Target, a stress-response A/B barrel domain-containing protein from Actinomycetes: MMIQHTVCFTLVHPTGSDAERDFLTTAAAVLPNVPGVTGFRIARQVGSQSDLRWQFSMDFPDSATYAAYDAHPDHRGFVESRWIAEVSSFTEFDFEPYDGAAA
Starting binder, a nanobody: QVQLVESGGGLVQAGDSLRLSCAASGLTDSIYAMGWFRQAPGREREFVASIILSSGRTYGTDSVKGRFAISRDNAKNTMYLQMNSLKPEDTAVYYCAALVIDPDGSGTKYWGQGTQVTVSS

Co-folded model of the target and the binder:
Amino acid sequence: MMIQHTVCFTLVHPTGSDAERDFLTTAAAVLPNVPGVTGFRIARQVGSQSDLRWQFSMDFPDSATYAAYDAHPDHRGFVESRWIAEVSSFTEFDFEPYDGAAA
Amino acid sequence: QVQLVESGGGLVQAGDSLRLSCAASGLTDSIYAMGWFRQAPGREREFVASIILSSGRTYGTDSVKGRFAISRDNAKNTMYLQMNSLKPEDTAVYYCAALVIDPDGSGTKYWGQGTQVTVSS
């Protein structure tokens, strides 16, 4: 069962700073290359409903592949060395597709 | 819901050591990681070091490796930064931070008010 993993977040870095760009560039170089990741996307918040400025989104073919990603050394390394230090707040969402027509 | 209080800053000479402390209070059971950041005048706040509470794993920025060590006293909810071989470029306000992760998967970083470290040449 496919999992859409999304995290919305804000960084400790000022908007437009080199540190902000470096974080996003590093994430884009590391996370999509972990086995099982497809559809990796980075987006900027344009709405006023939330202070969370950024979104990462990615897809996994099933929950086992998602669990392997979560435990993968490259993902854990990014979390422990960059995410924890540089993210000031975040919320994760894990969705599965709703396919009422196929039921 | 987490309060952080730094102490141990001061004025020292290059080559001296200092030990910073950060006492955590409030809903401390939800803290996932703690760390130190610093901000010099006219510069962006930068990461210094962190510790993952469950594993004790530590991370530090390259400019302080070999000189600074982060540690924790679980019994006192207190985190430390041992700063050795201080340089004038280490002059900054040092902030303690704690990352709290809620059961619903949301994370929030809480900050202390900072302690000044000044290193004269």

The nanobody, numbered sequentially along the chain, sits on a patch of the target built mainly from one helix, a neighbouring strand and nearby loops. The helix offers Val79, Glu80, Trp83, Ile84 and Ala85. The strand runs from Ser88 to Asp94, with Phe90 as its greasy landmark and Glu92 and Asp94 as its acids. In the starting model, the binder's Tyr32 and Leu99 rest on Ile84, Ile101 covers Phe90, Arg57 pairs with Glu80, and Lys109 reaches the backbone between helix and strand. Each variant below is built on the best design so far, called the parent. Structures and effects are all computed, by comparing how a structure prediction model rates the interfaces; nothing here has been measured.

Does G105R + T108K, two swaps in CDR3, leave binding intact?
Prediction: yes, and it improves it by a large margin, so this variant becomes the parent. Gly105 had only marginal contact with the strand. Arg105 forms salt bridges with the target's Glu92 and Asp94, a side-chain hydrogen bond to Tyr66 and a backbone pairing with Glu92. Residue 108 stays at the fringe, near Ser88 and Ser89. A positive charge meeting two acids probably explains much of the gain, though the swaps were not separated.

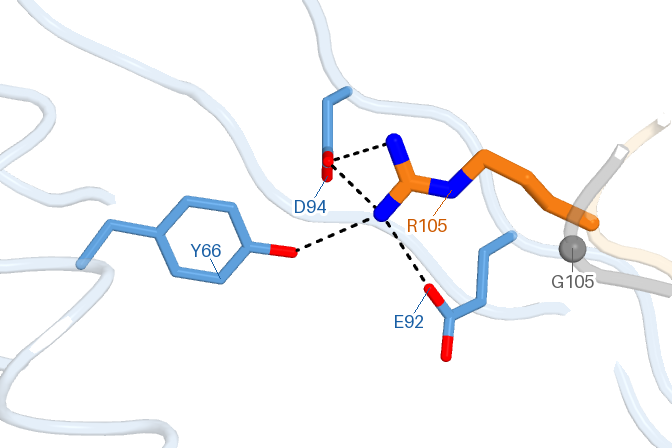
G105R in close-up, with the old side chain gray, the new one orange and the target's Tyr66, Glu92 and Asp94 blue. These views use one predicted model apiece and draw its polar contacts as dashes; the text goes by what most predictions agree on, which may be fewer bonds.

What is the net effect on binding when the parent is altered to give Y32W + K109R, one swap in CDR1 and one late in CDR3?
Prediction: a plain net loss, so the parent stays. Trp32 keeps the old contact with the target's Ile84 and adds Val79. Arg109 still pairs with Ser88 through its backbone, but its side chain now bonds to the backbone of Ile84 and Val87 only, where Lys109 also reached Ala85. Arginine's bulkier head may suit this spot less well; the pairing of swaps leaves that open.

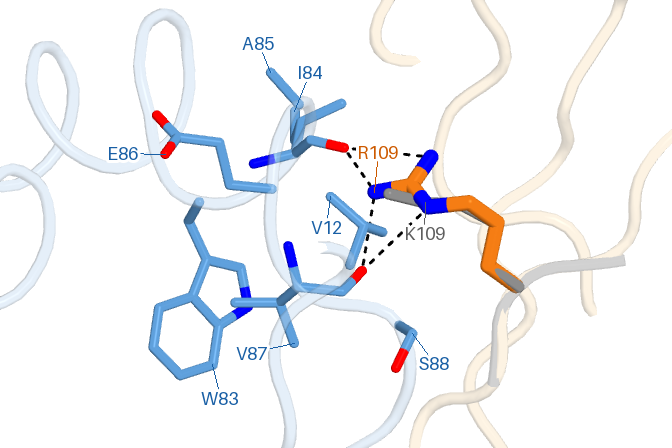
K109R, with the target's Val12, Trp83, Ile84, Ala85, Glu86, Val87 and Ser88.

Would swapping the parent for the S50G + D104K + G107L variant improve our hit against the target?
Prediction: no, it's a large setback, and the parent stays. The model no longer settles on a reliable placement for the binder, so there are no new contacts to read. In the parent, Ser50 in CDR2 and Asp104 in CDR3 have only slight contact with the target, while Gly107 pairs backbone to backbone with Phe90. Leucine's bulk at that pairing is a plausible culprit, but three swaps came together.

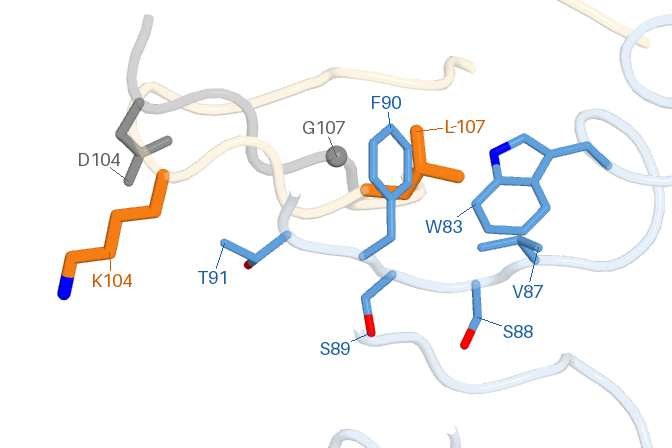
G107L and D104K drawn in the parent's pose, with the target's Trp83, Val87, Ser88, Ser89, Phe90 and Thr91.

A short answer, please: what is the expected effect of R57S + D104S + K109Y on binding?
Prediction: expected to diminish it severely; the parent stays. Again the model finds no dependable pose. The parent's Arg57, in CDR2, forms a salt bridge with the target's Glu80, although it also sits near the like-charged Arg76. Lys109 bonds to the backbone of Ile84, Ala85 and Val87. Serine and tyrosine remove both positive charges, which may be the cost, but the trial cannot say which swap matters most.

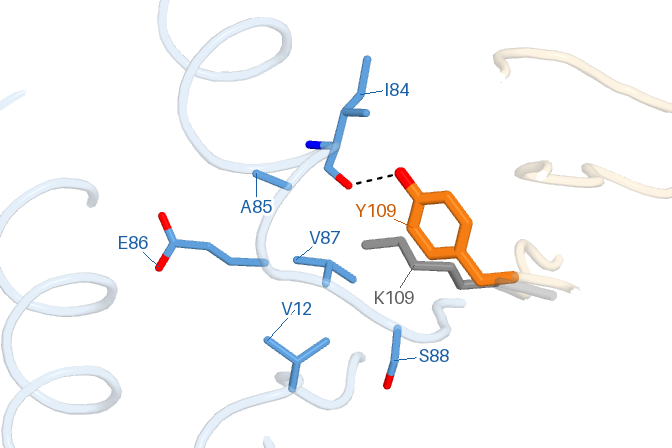
K109Y, with the target's Val12, Ile84, Ala85, Glu86, Val87 and Ser88.

Does L99Y + K109Y, both in CDR3, leave binding intact?
Prediction: no, it impairs binding badly, and the parent stays. The binder shifts on the target. Tyr99 gains contacts, touching Val79 and Ile84 as well as Leu99's old partner Phe90. Tyr109 still bonds to the backbone of Ile84 and Val87, but loses Ala85 and the backbone pairing with Ser88. Elsewhere Tyr32 gains a hydrogen bond to Glu80, while Arg57 loses its salt bridge there and Ile52 leaves Ile84. Two larger aromatic side chains may be forcing the move.

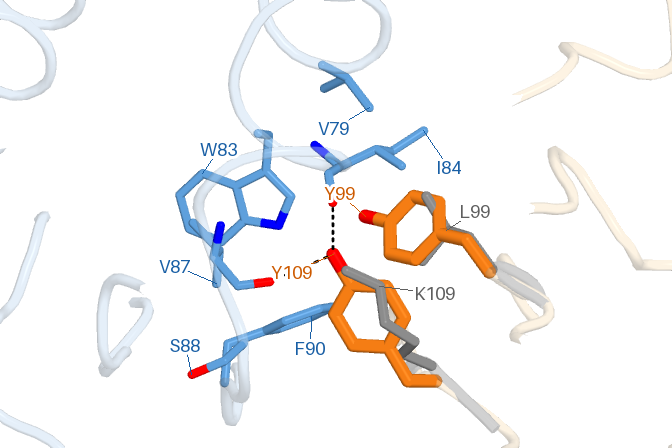
K109Y and L99Y, with the parent's binder laid onto the variant's pose and the target's Val79, Trp83, Ile84, Val87, Ser88 and Phe90.

What is the net effect on binding of L99I alone?
Prediction: a plain net loss; the parent stays. Leu99 sits against the target's Phe90, whereas Ile99 turns to Ile84, and Ile52 in CDR2 gives up its contact with Glu80. Arg57 also moves away from Arg76, which ought to help if anything. The two side chains are equally greasy and alike in size, so the difference probably lies in their shape.

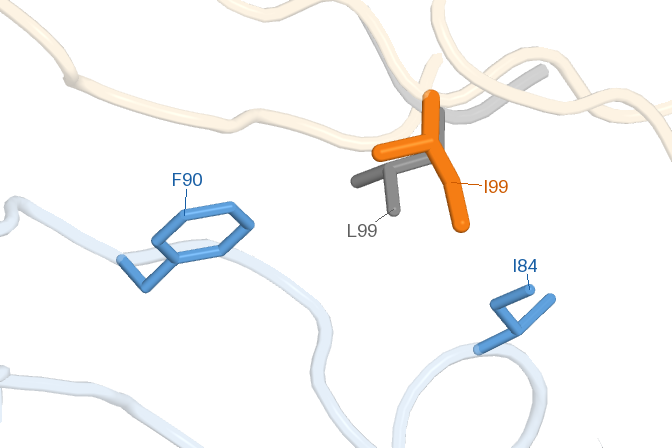
L99I, with the target's Ile84 and Phe90.

Would trading the parent for the Y32W + R57K + I101L variant, with one swap in each CDR, improve our hit?
Prediction: yes, a plain improvement, and this becomes the parent. Tyr32 met only Ile84; Trp32 spreads over Val79, Trp83, Ile84 and Phe90. Lys57 keeps the salt bridge with Glu80 without crowding Arg76, and Leu101 covers Phe90 as Ile101 did. Tyr59 gains a hydrogen bond to Glu80, and Lys109 now touches Val12. The large aromatic surface of tryptophan may help on this greasy patch, but the credit belongs to the set.

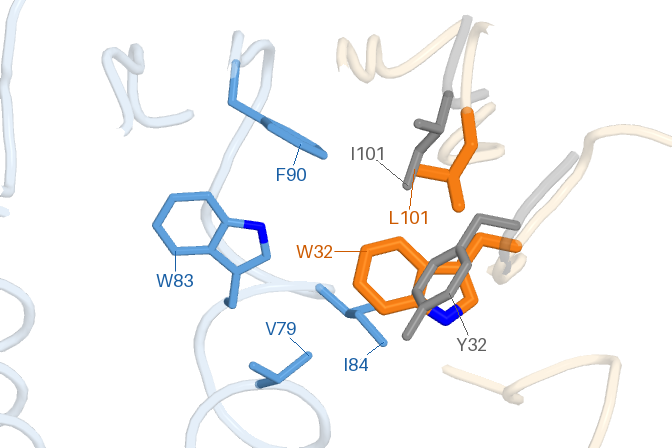
Y32W and I101L, with the target's Val79, Trp83, Ile84 and Phe90.

Briefly, if you would be so kind: what is the expected effect of D102F, in the middle of CDR3, on binding?
Prediction: expected to enhance it, plainly, so the variant becomes the parent. The contacts don't explain why. Neither Asp102 nor Phe102 has a lasting contact with the target, and the one change seen elsewhere, the loss of Ser106's hydrogen bond to Thr91, would if anything point the other way.

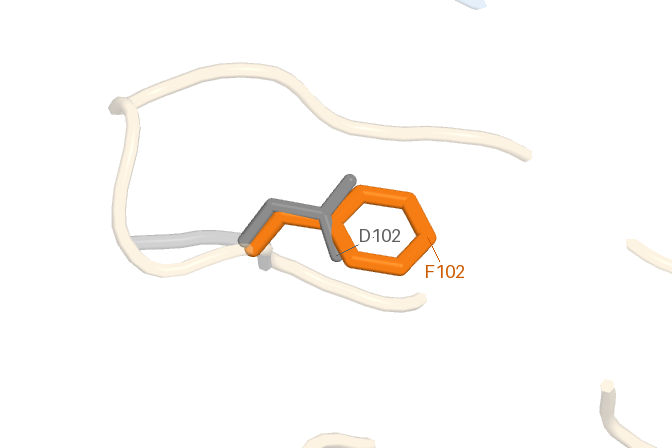
D102F, with no target residue close enough to be drawn.

Does G107L on its own leave binding intact?
Prediction: no, it impairs binding severely, and the parent stays. Gly107 pairs backbone to backbone with the target's Phe90; with Leu107 the model has no trustworthy pose to offer. Here the swap stands alone, so the loss is its own. The likeliest reason is size: glycine has no side chain to get in the way where the two chains meet, and leucine does.

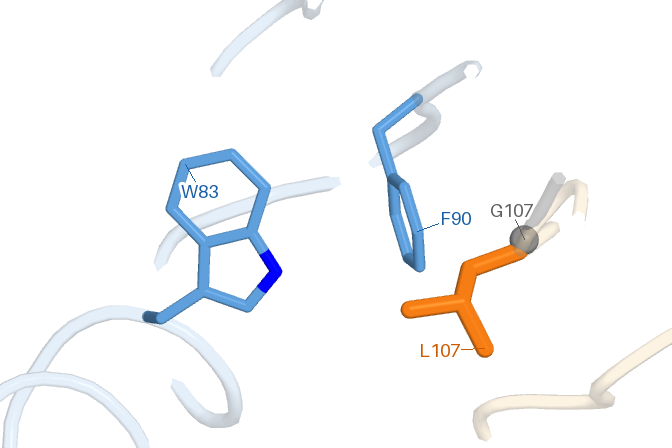
G107L drawn in the parent's pose, with the target's Trp83 and Phe90.

What is the net effect on binding when the parent is altered to give W32Y + K109L?
Prediction: a large net loss; the parent stays. Tyr32 falls back to Ile84 alone, giving up Val79, Trp83 and Phe90. Leu109 keeps the backbone pairing with Ser88, but loses Val12 and every side-chain hydrogen bond to the backbone of Ile84, Ala85 and Val87. A new contact between the binder's Phe37 and Ala85 doesn't make up for it. Leucine is nonpolar and cannot replace those bonds, a probable part of the loss.

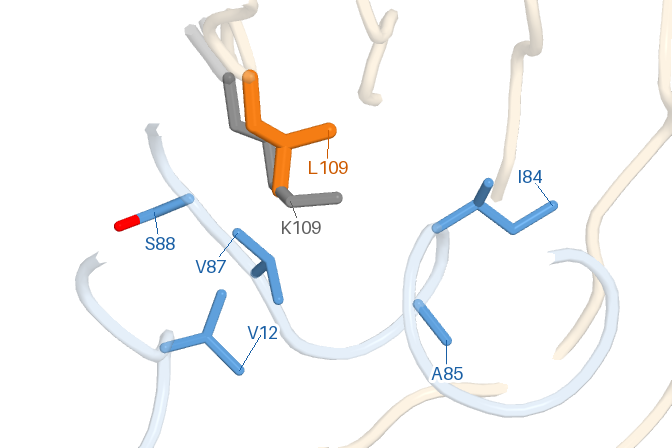
K109L, with the target's Val12, Ile84, Ala85, Val87 and Ser88.

Would the I52T + R105T variant be a better hit than the parent?
Prediction: no, it's a large setback, and the parent stays. Arg105 holds Glu92 by salt bridge and backbone pairing; Thr105 merely grazes Phe90 and Glu92. In CDR2, Thr52 keeps Ile84 but drops Glu80, which Lys57 now touches more closely. Losing the positive charge opposite Glu92 is a reasonable explanation, though the smaller residue at 52 may contribute.

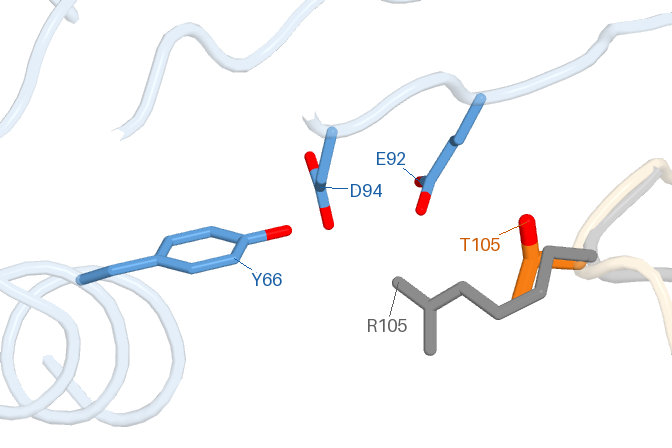
R105T, with the target's Tyr66, Glu92 and Asp94.

In brief, what is the expected effect of K57S + L99Y + K109Y on binding?
Prediction: expected to diminish it greatly; the parent stays. Ser57 replaces the salt bridge to Glu80 with a hydrogen bond. Tyr99 looks busy, touching Ile84, Val87 and Phe90 and bonding to the backbone of Val87. Tyr109 keeps its backbone pairing with Ser88, but its side chain bonds only to the backbone of Ile84. Trp32 loses Phe90, and Trp111 loses Val12. The missing positive charges may outweigh the added aromatic contact.

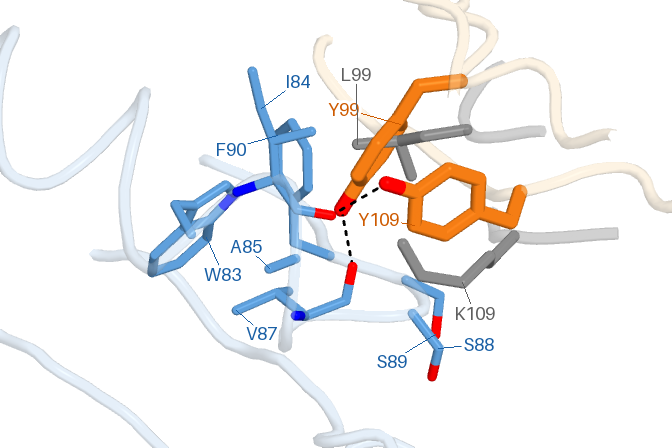
K109Y and L99Y, with the target's Trp83, Ile84, Ala85, Val87, Ser88, Ser89 and Phe90.

Does F102D + K108T leave binding intact?
Prediction: no, it impairs binding, by a plain margin, and the parent stays. Both swaps restore residues from the starting design. Position 102 still has no steady target contact, and Thr108 stays at the edge of Ser88 and Ser89, as Lys108 did. Ser106 regains its hydrogen bond to Thr91, while Arg105 sits less snugly on Glu92. These small changes don't settle the cause, though the result agrees with the earlier gain from Phe102.

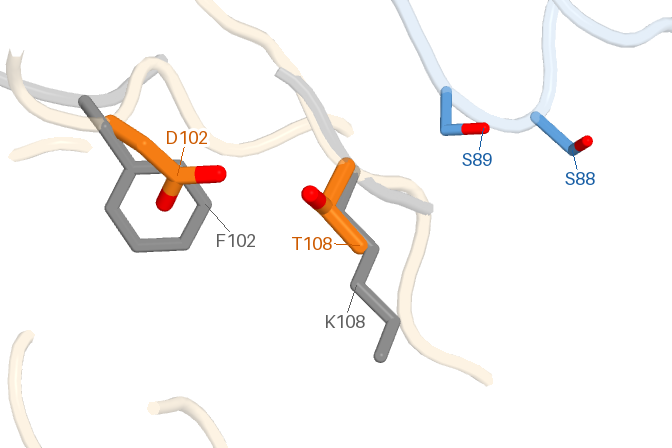
K108T and F102D, with the target's Ser88 and Ser89.

What is the net effect on binding of S106K, late in CDR3?
Prediction: no real net effect, so the parent stays. Ser106 rests on the target's Thr91, and Lys106 does the same. The longer, charged side chain finds no new partner, which probably explains why little changes.

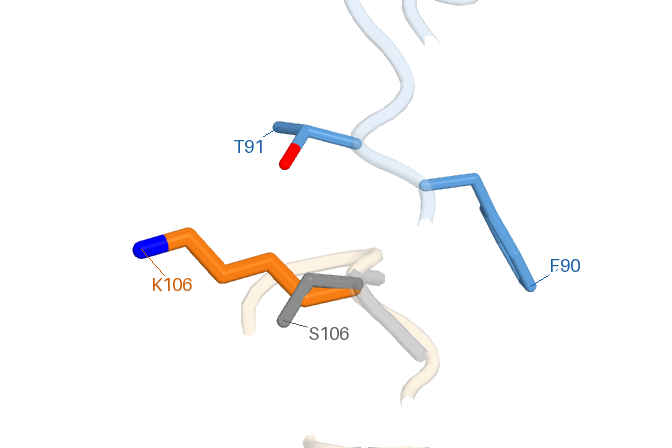
S106K, with the target's Phe90 and Thr91.

Would K57S + L99F + K109Y improve our hit against the target?
Prediction: no, a large setback; the parent stays. Ser57 has no steady partner where Lys57 held Glu80. Phe99 moves from Ile84 to Phe90. Tyr109 keeps the pairing with Ser88 but bonds by side chain to the backbone of Ile84 alone. Trp32 drops Trp83 and Phe90, and Arg105 loosens on Glu92. Lost charge at 57 and 109 again seems a likely factor, with no way to apportion it.

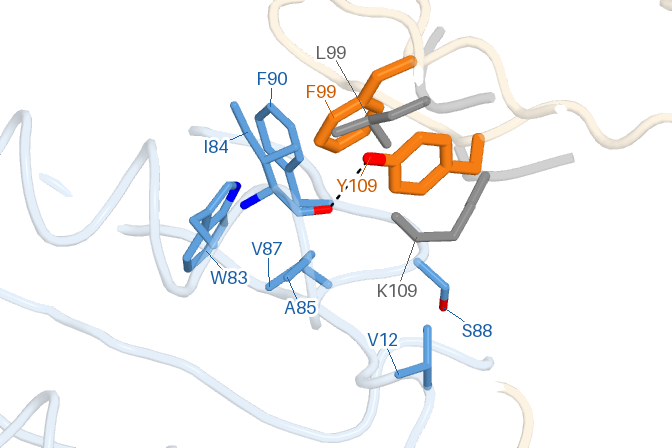
K109Y and L99F, with the target's Val12, Trp83, Ile84, Ala85, Val87, Ser88 and Phe90.

And what is to be expected of I52F + Y59L, both in CDR2?
Prediction: expected to diminish binding, plainly, and the parent stays. Phe52 touches Glu80 and Ile84 just as Ile52 did. Leu59 keeps Ser81 but loses both the hydrogen bond to Glu80 and the contact with it, and Trp32 comes off Trp83. Leucine has no polar group to offer Glu80, a likely part of the loss.

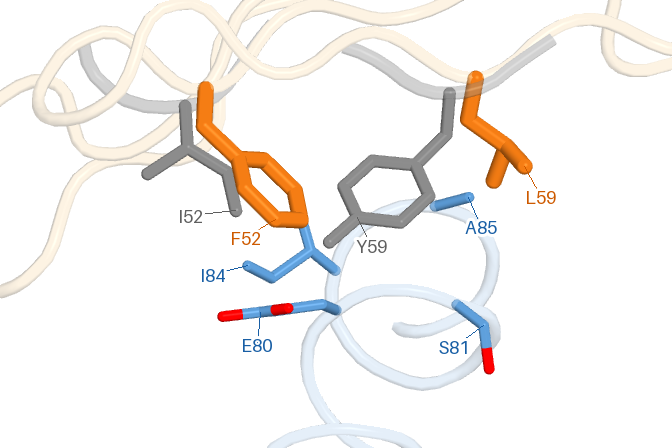
I52F and Y59L, with the target's Glu80, Ser81, Ile84 and Ala85.

Does S106D leave binding intact?
Prediction: no, it impairs binding severely, and the parent stays. Oddly, Asp106 keeps the contact with Thr91 and adds a hydrogen bond to it, so the contacts alone don't explain the result. One possibility is charge: the swap puts an acid on a strand that already carries Glu92 and Asp94.

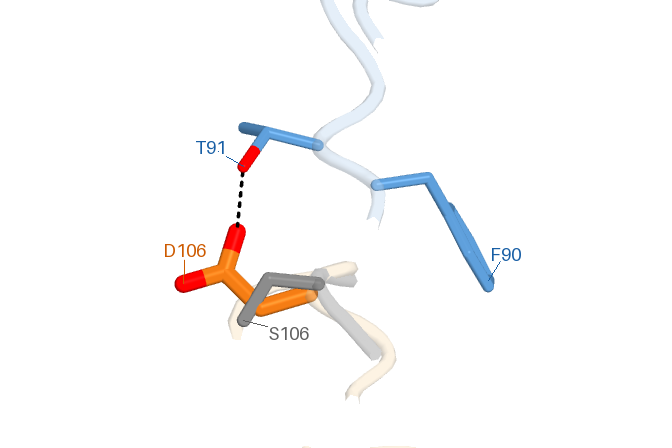
S106D, with the target's Phe90 and Thr91.

The overall best is therefore the D102F variant, which differs from the start by Y32W, R57K, I101L, D102F, G105R and T108K, and is predicted to bind far better than the starting design: QVQLVESGGGLVQAGDSLRLSCAASGLTDSIWAMGWFRQAPGREREFVASIILSSGKTYGTDSVKGRFAISRDNAKNTMYLQMNSLKPEDTAVYYCAALVLFPDRSGKKYWGQGTQVTVSS

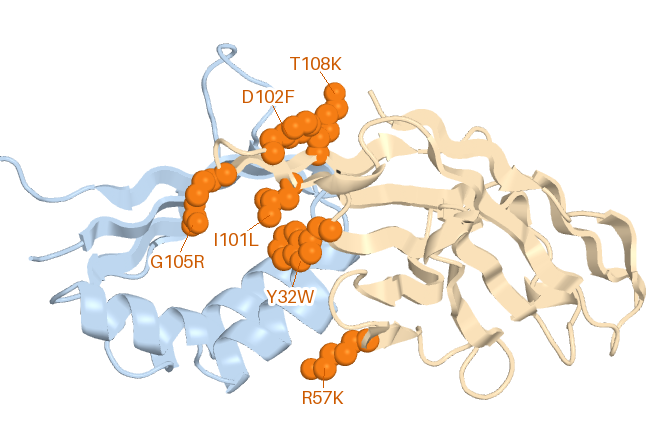
The whole final complex, target pale blue and binder pale orange, with the side chains that differ from the start as orange spheres.

What does this target want from a binder? The predictions favor positive charge facing its acids: arginine at 105 for Glu92, and lysine or arginine at 57 for Glu80, though neither position was tested alone. They favor lysine at 109, where its side chain reaches the backbone of Ile84, Ala85 and Val87; arginine, tyrosine and leucine all appear there in losing variants, always alongside other swaps. Glycine at 107 is the firmest lesson, since leucine alone spoils the prediction.

The greasy patch around Ile84 and Phe90 calls for leucine at 99, where even isoleucine costs something, and for leucine or isoleucine at 101. Tryptophan at 32 covers the most surface, but it appears in both a winning and a losing set. Tyr59 seems worth keeping for Glu80. Phenylalanine at 102 helps for reasons the contacts don't show. Position 106 accepts serine or lysine but not aspartate. Above all, avoid bulk where the backbones pair, and be wary of adding acid beside the strand.